Changing an antibody Fv against a Lactococcus DUF771 protein

The starting design is an antibody Fv whose heavy and light chains both sit against a DUF771 domain-containing protein from Lactococcus.

Target sequence, possibly one domain of the protein: MEQQMLTAQVTLVIPEDKVLIDKVEYQELKKSHLVTIDSMQEFCSYAGWSPDTMTKILLKPSIRNSIDIERNEEGWAYYGLGQGNHWWFLAEQAMDFIKNDLKKYIGK

Starting design: VH: QVQLQQSGPELVKPGASVKISCKASGYIFPFSHASWVKQRPGEGPEWIGRIYLPKGDTSSTGKFKDKATLTADKSSNTAYIHLSSLTSEDSAVYFCARWDNVLNTSYWGQGTTLTVSS VL: DIQMTQSPASLSASVGEAVTITCRLSENADNYLAWYQQKQGKSPQLLVYRASKLAEGVPSRFSGSGSGTQFSLKINSLQPEDFGTYYCQHTLSDILTFGGGTKLEIK

Computed backbone of the complex, before any changes:
Amino acid sequence: MEQQMLTAQVTLVIPEDKVLIDKVEYQELKKSHLVTIDSMQEFCSYAGWSPDTMTKILLKPSIRNSIDIERNEEGWAYYGLGQGNHWWFLAEQAMDFIKNDLKKYIGK
Amino acid sequence: QVQLQQSGPELVKPGASVKISCKASGYIFPFSHASWVKQRPGEGPEWIGRIYLPKGDTSSTGKFKDKATLTADKSSNTAYIHLSSLTSEDSAVYFCARWDNVLNTSYWGQGTTLTVSS
Amino acid sequence: DIQMTQSPASLSASVGEAVTITCRLSENADNYLAWYQQKQGKSPQLLVYRASKLAEGVPSRFSGSGSGTQFSLKINSLQPEDFGTYYCQHTLSDILTFGGGTKLEIK
Repeated sequence: MEQQMLTAQVTLVIPEDKVLIDKVEYQELKKSHLVTIDSMQEFCSYAGWSPDTMTKILLKPSIRNSIDIERNEEGWAYYGLGQGNHWWFLAEQAMDFIKNDLKKYIGK
Repeated sequence: QVQLQQSGPELVKPGASVKISCKASGYIFPFSHASWVKQRPGEGPEWIGRIYLPKGDTSSTGKFKDKATLTADKSSNTAYIHLSSLTSEDSAVYFCARWDNVLNTSYWGQGTTLTVSS
Repeated sequence: DIQMTQSPASLSASVGEAVTITCRLSENADNYLAWYQQKQGKSPQLLVYRASKLAEGVPSRFSGSGSGTQFSLKINSLQPEDFGTYYCQHTLSDILTFGGGTKLEIK
């Protein structure tokens, strides 16, 4: 197994038991183990959509202006357009988008 | 813990320029933005503009496009606002703010009081 | 620029009461609206982002709702520390306009 990141690197297996940590410690752990989805192909695998379909949707100005990390301070998608760039996503927001928001854009 | 530390108060004459700094201590996700906000006494906050730190791209309202220039130094994790051709209308507290898109929270500087007196 | 209208402009209420503050926008913001609290002499403090998500450490008596062009902030069971001024902010895209504010005074 070359790379395992829930994370694109979840460095934690879900413990058999719960752990008790304070909120500050949890936030520092979250920052130090940033979880990303590191390709359009991986993102699409969670959504069940083709990369071509997903790219078309994410390029719509209304969607891009809200999710593009470069255009919206609350953004979570890095648009891998142009030479030397590839798509990546902040995993928590990306999975939330798939779960709760993606269907709003079907057929648009 | 993240803190935004702004440079100290400024007292300047009309027509001068001033540069206010905002330095972050602690870690903020580098693919993020910094905003600047003006607030005159007894008034609400007025958003000036923001800068995308990795590339230095900026956006601002039309009111501030000729008044304010936003820059940043990634290596020192510091954002700057340069205010030019100052008048008494520029007297205000200026805040910097940064959004943390990993933790979904904002950090605010303590504010910098600018007084432009003739 | 988006026009943002907060109402009411000011409000008095007693500890234990519930209040609702509204924000109306001239353009659709989907759910990209934030709410801030500002105490006199302090910087704004985030309460709600994405219309309805509570910021870290914000008490559950605060709640945000709405989408599109109409949004509300509700404070249940007011506490003495809730006195201050409340602002909405449009957070969609690259211009992040603030509303005019609602001053909340505790009787």

Every structure and outcome here is a prediction, with no measurement of affinity behind it. Numbering runs sequentially along each chain instead of following an antibody scheme. Binder residues are marked heavy or light, and all others belong to the target.

Much of the interface surrounds a target loop carrying the acidic Glu70, Glu73 and Glu74. Heavy Tyr52 lies against Glu70, which forms a salt bridge with heavy Lys55. Heavy His33, heavy Trp99 and light Leu96 meet Glu73, while light Thr91 hydrogen-bonds to Glu74. Elsewhere, heavy Phe29 and heavy Phe31 cover the hydrophobic Ile69, Trp88 and Leu90, and heavy Asp100 pairs with Lys31. Each mutant is made from and compared with the incumbent, the best design so far.

1. What happens on changing heavy Asp100 to Ile, heavy Leu103 to Arg and light Glu56 to Asp? Result: Predicted affinity is lower, and the starting design stays. In CDR-H3, heavy Asp100 gives up its salt bridge to Lys31 and heavy Leu103 its packing against the same lysine. Neither replacement finds a lasting partner, and the pose shifts. Light position 56 has no steady contact before or after, so the heavy changes seem the likelier cause.

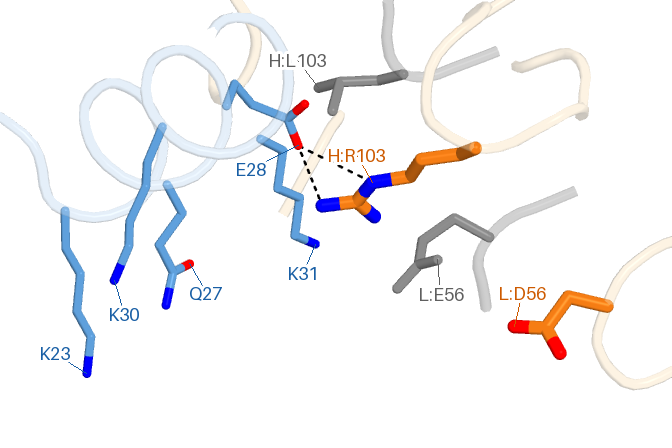
Heavy Leu103 to Arg and light Glu56 to Asp, with old side chains in gray, new ones in orange and target residues, including Lys23, Gln27 and Lys31, in blue. The close-ups each come from a single predicted structure, whose polar contacts are dashed; the discussion ignores those that don't recur across predictions.

2. How does the design fare with heavy Tyr52 to Lys and light Arg50 to Met? Result: This mutant is a far poorer predicted binder and is dropped. In the incumbent, heavy Tyr52 rests against Glu70 and light Arg50 against Glu74. Disturbing both supports for the acidic loop may be costly, but the mutant cannot be placed reliably, so its contacts are unknown.

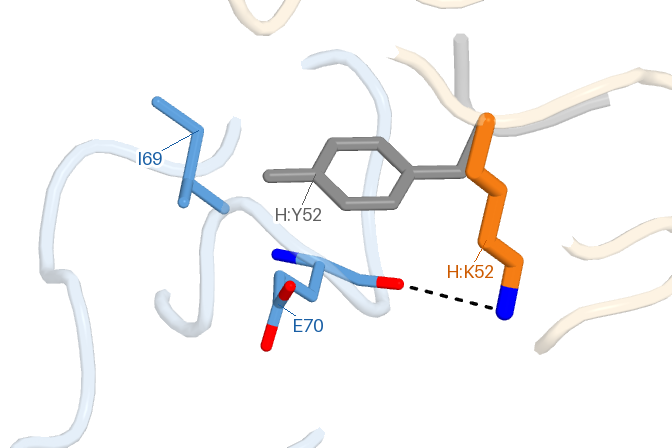
Heavy Tyr52 to Lys, shown with target Ile69 and Glu70.

3. What does light Thr91 to Pro do? Result: The change is predicted to be about neutral and is not kept. Proline lacks threonine's hydroxyl, so this CDR-L3 position trades a hydrogen bond to Glu74 for simple packing. Light Arg50 gains a salt bridge to Asp96 and light Leu92 reaches Asn72, while light Leu96 leaves Glu73. The gains and losses may roughly cancel.

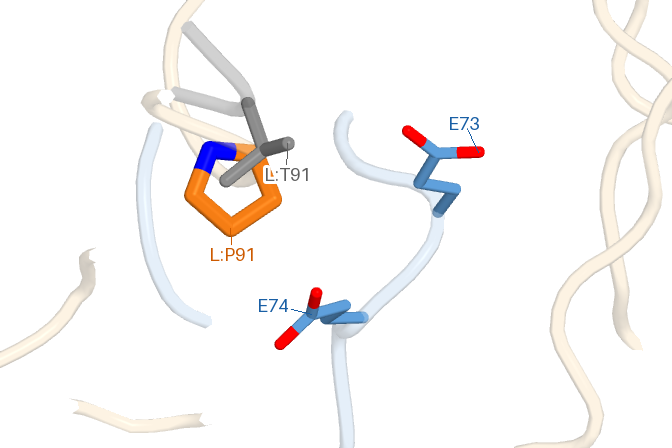
Light Thr91 to Pro beside target Glu73 and Glu74.

4. What follows from heavy Lys55 to Ile, heavy Asp100 to Trp and light Tyr32 to Asp? Result: The set is strongly disfavored by the calculation and is discarded. It removes the side chains that form salt bridges to Glu70 and Lys31, along with a tyrosine that hydrogen-bonds to the Ser66 backbone and touches Glu74. An aspartate near Glu74 could also be repelled, though no dependable pose emerges to show this.

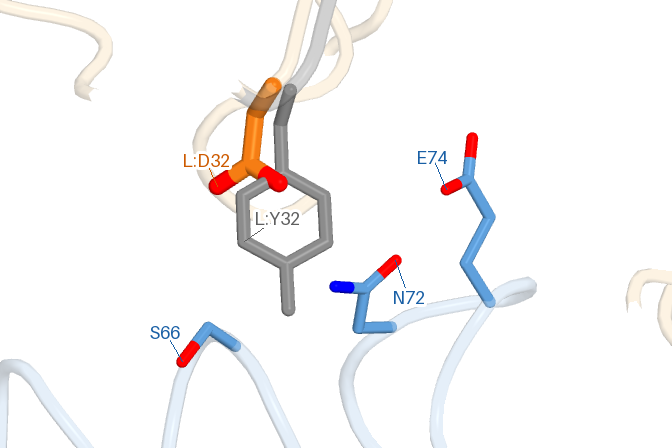
Light Tyr32 to Asp, laid onto the earlier design's pose, with target Ser66, Asn72 and Glu74.

5. What is the effect of light Leu96 to Arg? Result: It is predicted to boost binding, and the mutant becomes the incumbent. Leucine at this CDR-L3 position only leans on Glu73. Arginine keeps that contact, adds salt bridges to Glu73 and Glu74, and hydrogen-bonds to Asn72. Neighboring light residues gain backbone hydrogen bonds to Asn72 and Ser66, although heavy Arg50 loses its bond to the Arg71 backbone. A long, positive side chain with several hydrogen-bond donors appears well matched to this acidic loop.

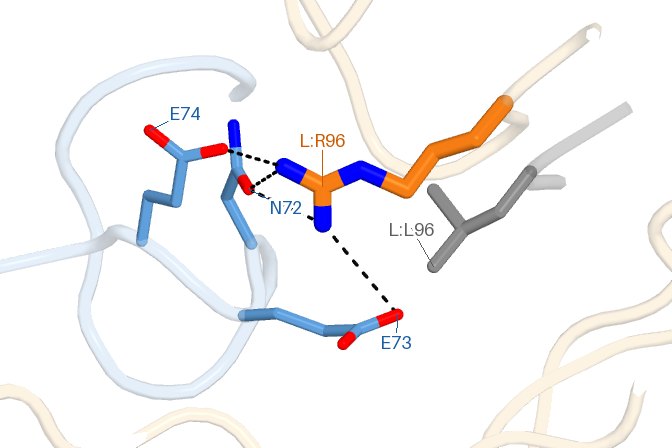
Light Leu96 to Arg with target Asn72, Glu73 and Glu74.

6. How do heavy Ser35 to Glu, heavy Asn104 to Thr and heavy Tyr107 to Leu fare together? Result: Predicted affinity is much lower, so the incumbent stands. Heavy Ser35 in CDR-H1 hydrogen-bonds to Glu73, whereas glutamate puts a second negative charge beside it. Heavy position 104 loses its hydrogen bond to Gln93, heavy Asn101 loses its bonds to Gly75 and Gln93, and heavy position 107 has no steady contact either way. Repulsion is a plausible contributor, but it is not tested alone.

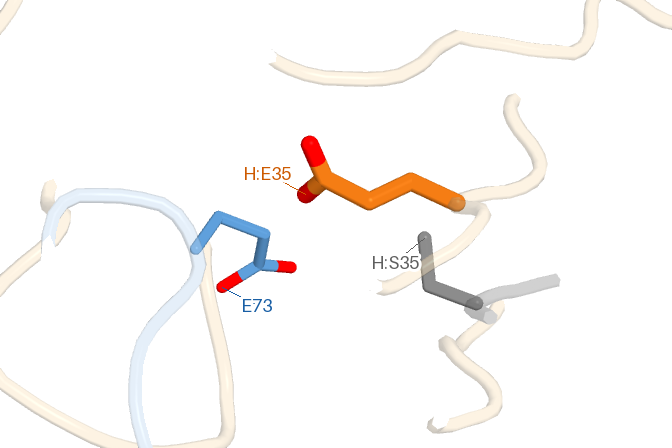
Heavy Ser35 to Glu next to target Glu73.

7. What comes of heavy His33 to Phe with heavy Arg50 to Lys? Result: The mutant is a better predicted binder, and both changes are carried forward. In CDR-H1, phenylalanine forfeits histidine's hydrogen bond to the Ile69 backbone but lies along the whole stretch from Glu70 to Glu73. In CDR-H2, where arginine only grazes the loop, lysine hydrogen-bonds to the Arg71 backbone and forms a salt bridge with Glu73. Heavy Tyr52 also gains a hydrogen bond to Glu70. Broader packing and a better-placed charge may both help, but their shares cannot be separated.

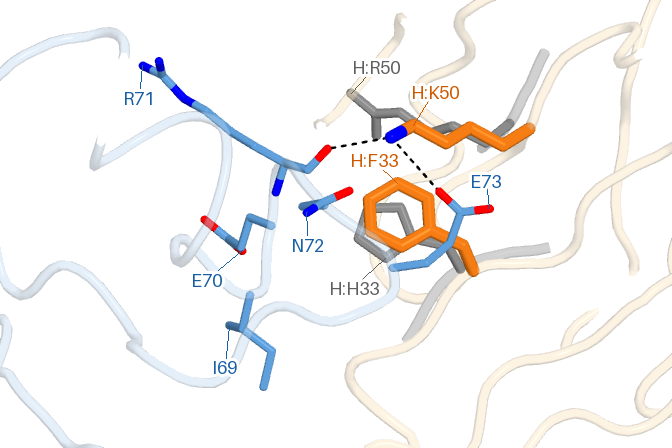
Heavy His33 to Phe and heavy Arg50 to Lys, with target Ile69 through Glu73.

8. What about heavy Asn101 to Trp and light Ser93 to Thr? Result: The pair is predicted to diminish binding and is set aside. Tryptophan in CDR-H3 keeps the hydrogen bond to the Gly75 backbone and adds one to the Glu73 backbone. However, heavy positions 101 and 104 both lose their hydrogen bonds to Gln93, heavy Phe29 moves from Trp88 and Leu90 to Ile69, and light position 93 loses touch with Asn65. These mixed contacts do not single out a cause.

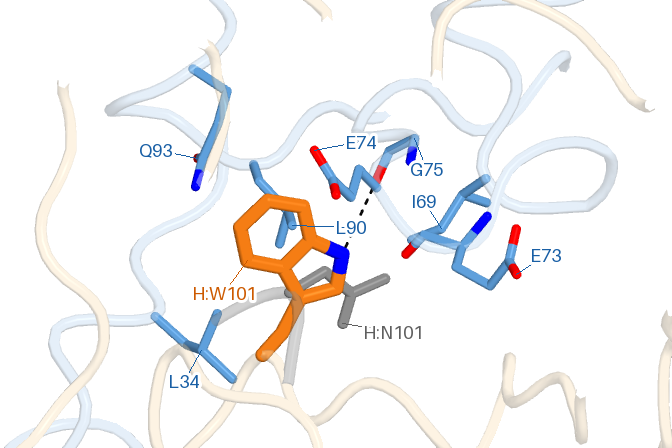
Heavy Asn101 to Trp among target residues including Glu73, Gly75, Leu90 and Gln93.

9. How does heavy Tyr52 to Asn compare with the incumbent? Result: It is predicted to be deleterious, so tyrosine stays. The CDR-H2 tyrosine both hydrogen-bonds to Glu70 and lies against it. The shorter asparagine bonds only to that residue's backbone, and the salt bridge from heavy Lys55 disappears as well. This suggests that the ring helps hold Glu70 where the lysine can reach it.

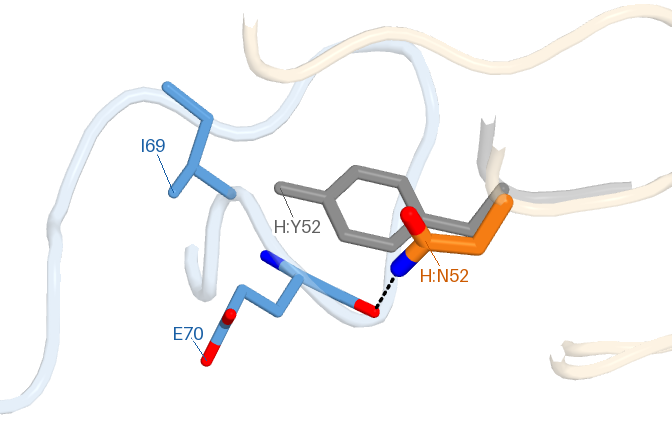
Heavy Tyr52 to Asn, shown with target Ile69 and Glu70.

10. What happens with heavy Tyr27 to Trp and light Arg96 to His? Result: Predicted affinity falls sharply, and neither change is kept. Heavy position 27 contacts Lys31 as before. Light His96 hydrogen-bonds to Glu73 but lacks arginine's salt bridge and its bond to Asn72, and heavy Lys50 loses its own bridge to Glu73. Histidine, being shorter and mostly uncharged at neutral pH, is the likelier source of the loss.

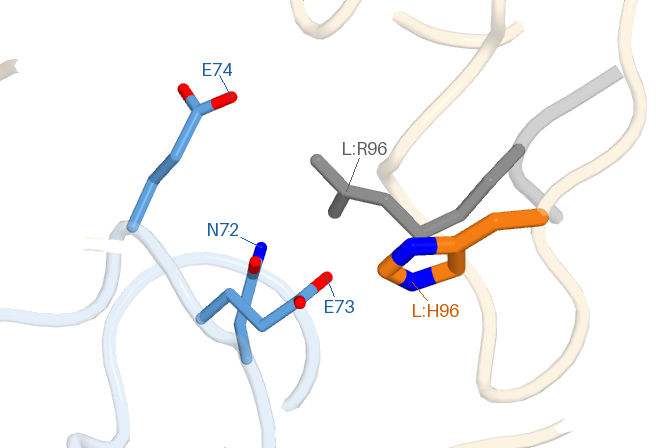
Light Arg96 to His with target Asn72, Glu73 and Glu74.

11. What do heavy Lys50 to Asn and heavy Leu103 to Glu bring? Result: They are predicted to be highly deleterious, leaving the incumbent in place. Heavy Lys50 engages the Arg71 backbone and Glu73, and a short, neutral asparagine cannot supply its salt bridge. Heavy Leu103 lies against Gln27, Lys30 and Lys31, where a glutamate might seem welcome. The mutant's pose is too uncertain to show what either replacement does.

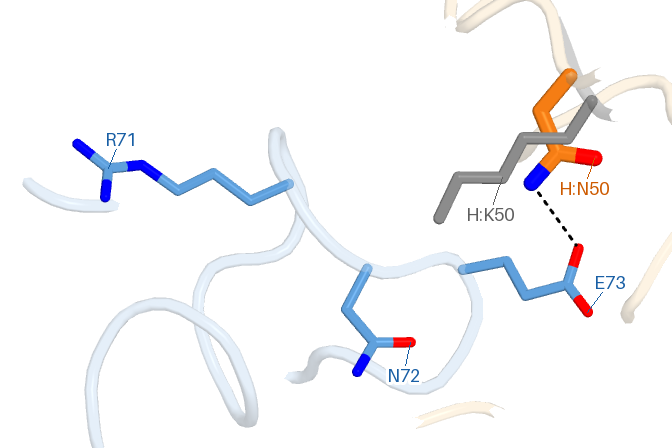
Heavy Lys50 to Asn with target Arg71, Asn72 and Glu73.

12. What does light Arg96 to Phe do? Result: This mutant is a much poorer predicted binder, and arginine is retained. The ring still touches Glu73 but can neither pair with its charge nor replace the hydrogen bond to Asn72. Heavy Lys50 also loses its hold on Glu73. Because the change comes alone, it is good evidence that bulk is not enough here and that arginine's charge and hydrogen bonding probably matter.

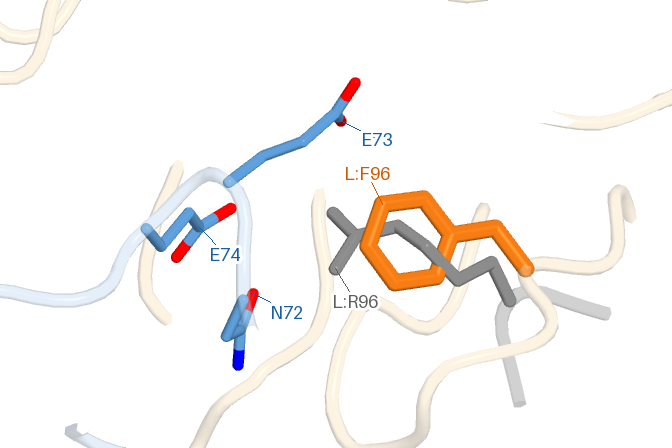
Light Arg96 to Phe beside target Asn72, Glu73 and Glu74.

13. How does the design respond to heavy Asn104 to Asp, light Glu56 to Asp and light Arg96 to Ile? Result: The calculation heavily disfavors the combination, which is dropped. In the incumbent, heavy Asn104 hydrogen-bonds to Gln93, light Glu56 skims Lys23 and Gln27, and light Arg96 holds Asn72 and Glu73. No trustworthy pose is found for the mutant. Losing the arginine could explain the outcome, in line with mutant 12, though the other changes may contribute.

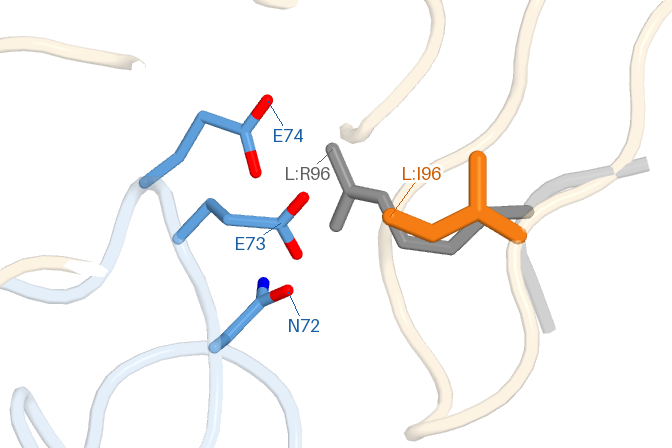
Light Arg96 to Ile, laid onto the earlier design's pose, with target Asn72, Glu73 and Glu74.

14. What follows from heavy Ser35 to Asn with light Glu56 to Ala? Result: Predicted affinity is lower, and the incumbent remains. Asparagine hydrogen-bonds to Glu73, which serine only brushes in this incumbent. Alanine loses the faint contacts with Lys23 and Gln27, while heavy Tyr27 and heavy Leu103 lose packing against Lys31 and Lys30, respectively. The cause is unclear, but an added hydrogen bond evidently does not guarantee a better prediction.

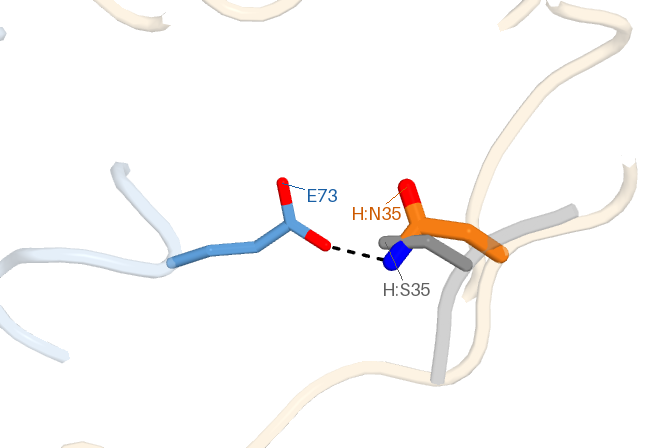
Heavy Ser35 to Asn next to target Glu73.

15. What is the effect of light Asn31 to Ser? Result: Predicted binding is essentially unchanged, and the change is not adopted. This CDR-L1 asparagine makes only glancing contact with Asp101, and serine makes no steady contact. The position seems too peripheral for this small polar swap to matter.

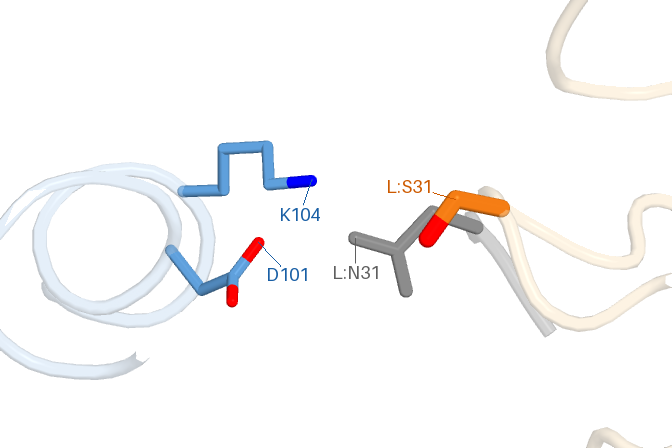
Light Asn31 to Ser with target Asp101 and Lys104.

16. What comes of heavy Asn101 to Tyr, light Asp30 to Asn and light Leu92 to Asn? Result: The set is predicted to be beneficial and gives the new incumbent. Heavy Tyr101 hydrogen-bonds to the backbones of Glu73 and Gly75 and lies against Glu74, Gly75 and Leu90, although the bond to Gln93 goes. Light Asn92 bonds through its backbone to Ser66, which leucine only grazes, and light Asn30 stays at the margin near Lys104. No one change can take the credit. Heavy Phe29 leaves Trp88 and Leu90 for Ile69 just as in mutant 8, so that movement does not explain the opposite outcomes.

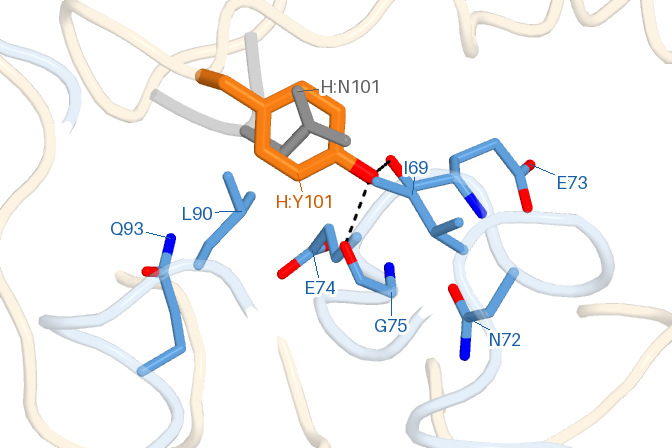
Heavy Asn101 to Tyr among target residues including Glu73, Glu74, Gly75 and Leu90.

17. How do heavy Ser35 to Val and heavy Tyr52 to Ile fare? Result: They are predicted to diminish binding greatly and are not kept. In the incumbent, the serine hydrogen-bonds to Glu73 and the tyrosine to Glu70. Branched hydrocarbon side chains have no hydroxyl to offer these acids, which may explain the loss, though the mutant has no reliable pose to inspect.

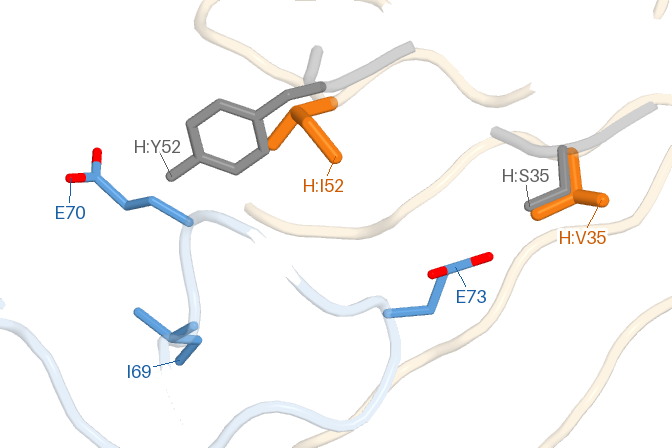
Heavy Tyr52 to Ile and heavy Ser35 to Val, laid onto the earlier design's pose, with target Ile69, Glu70 and Glu73.

The best design overall is mutant 16, a far better predicted binder than the start, with a confidently modelled interface. It carries heavy His33 to Phe, heavy Arg50 to Lys, heavy Asn101 to Tyr, light Asp30 to Asn, light Leu92 to Asn and light Leu96 to Arg.

Final design: VH: QVQLQQSGPELVKPGASVKISCKASGYIFPFSFASWVKQRPGEGPEWIGKIYLPKGDTSSTGKFKDKATLTADKSSNTAYIHLSSLTSEDSAVYFCARWDYVLNTSYWGQGTTLTVSS VL: DIQMTQSPASLSASVGEAVTITCRLSENANNYLAWYQQKQGKSPQLLVYRASKLAEGVPSRFSGSGSGTQFSLKINSLQPEDFGTYYCQHTNSDIRTFGGGTKLEIK

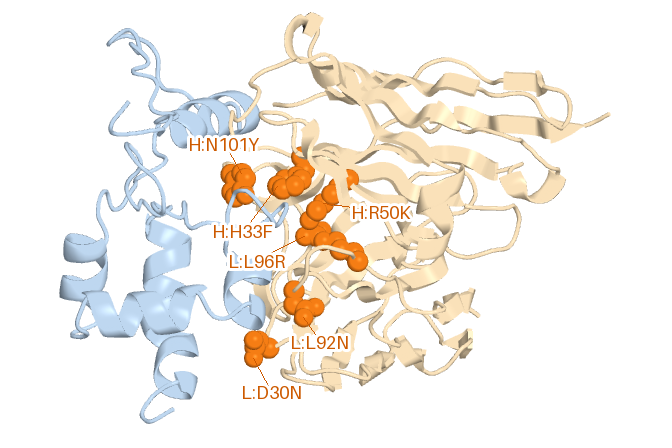
The whole final complex, with the target in pale blue, the binder in pale orange and the side chains that differ from the start as orange spheres.

What does this target want from a binder? The predictions favor positive charges and hydrogen-bond donors around the loop from Glu70 to Glu74. Single changes make the clearest case for light Arg96, facing Asn72, Glu73 and Glu74, and for heavy Tyr52 on Glu70. Heavy Lys50 and heavy Lys55 add salt bridges, and heavy Ser35 offers Glu73 a small hydroxyl. The favored design also lines this loop with the rings of heavy Phe33, heavy Trp99 and heavy Tyr101, while heavy Phe29 and heavy Phe31 cover hydrophobic surface around Ile69, though none of these rings is tested alone.

The predictions argue against replacing light Arg96 with an uncharged residue or giving up the ring and hydroxyl of heavy Tyr52. With less certainty, because the changes come in groups, they also disfavor an acid close to Glu73, a larger side chain at heavy position 35, and the loss of charge at heavy Lys50, heavy Lys55 or heavy Asp100.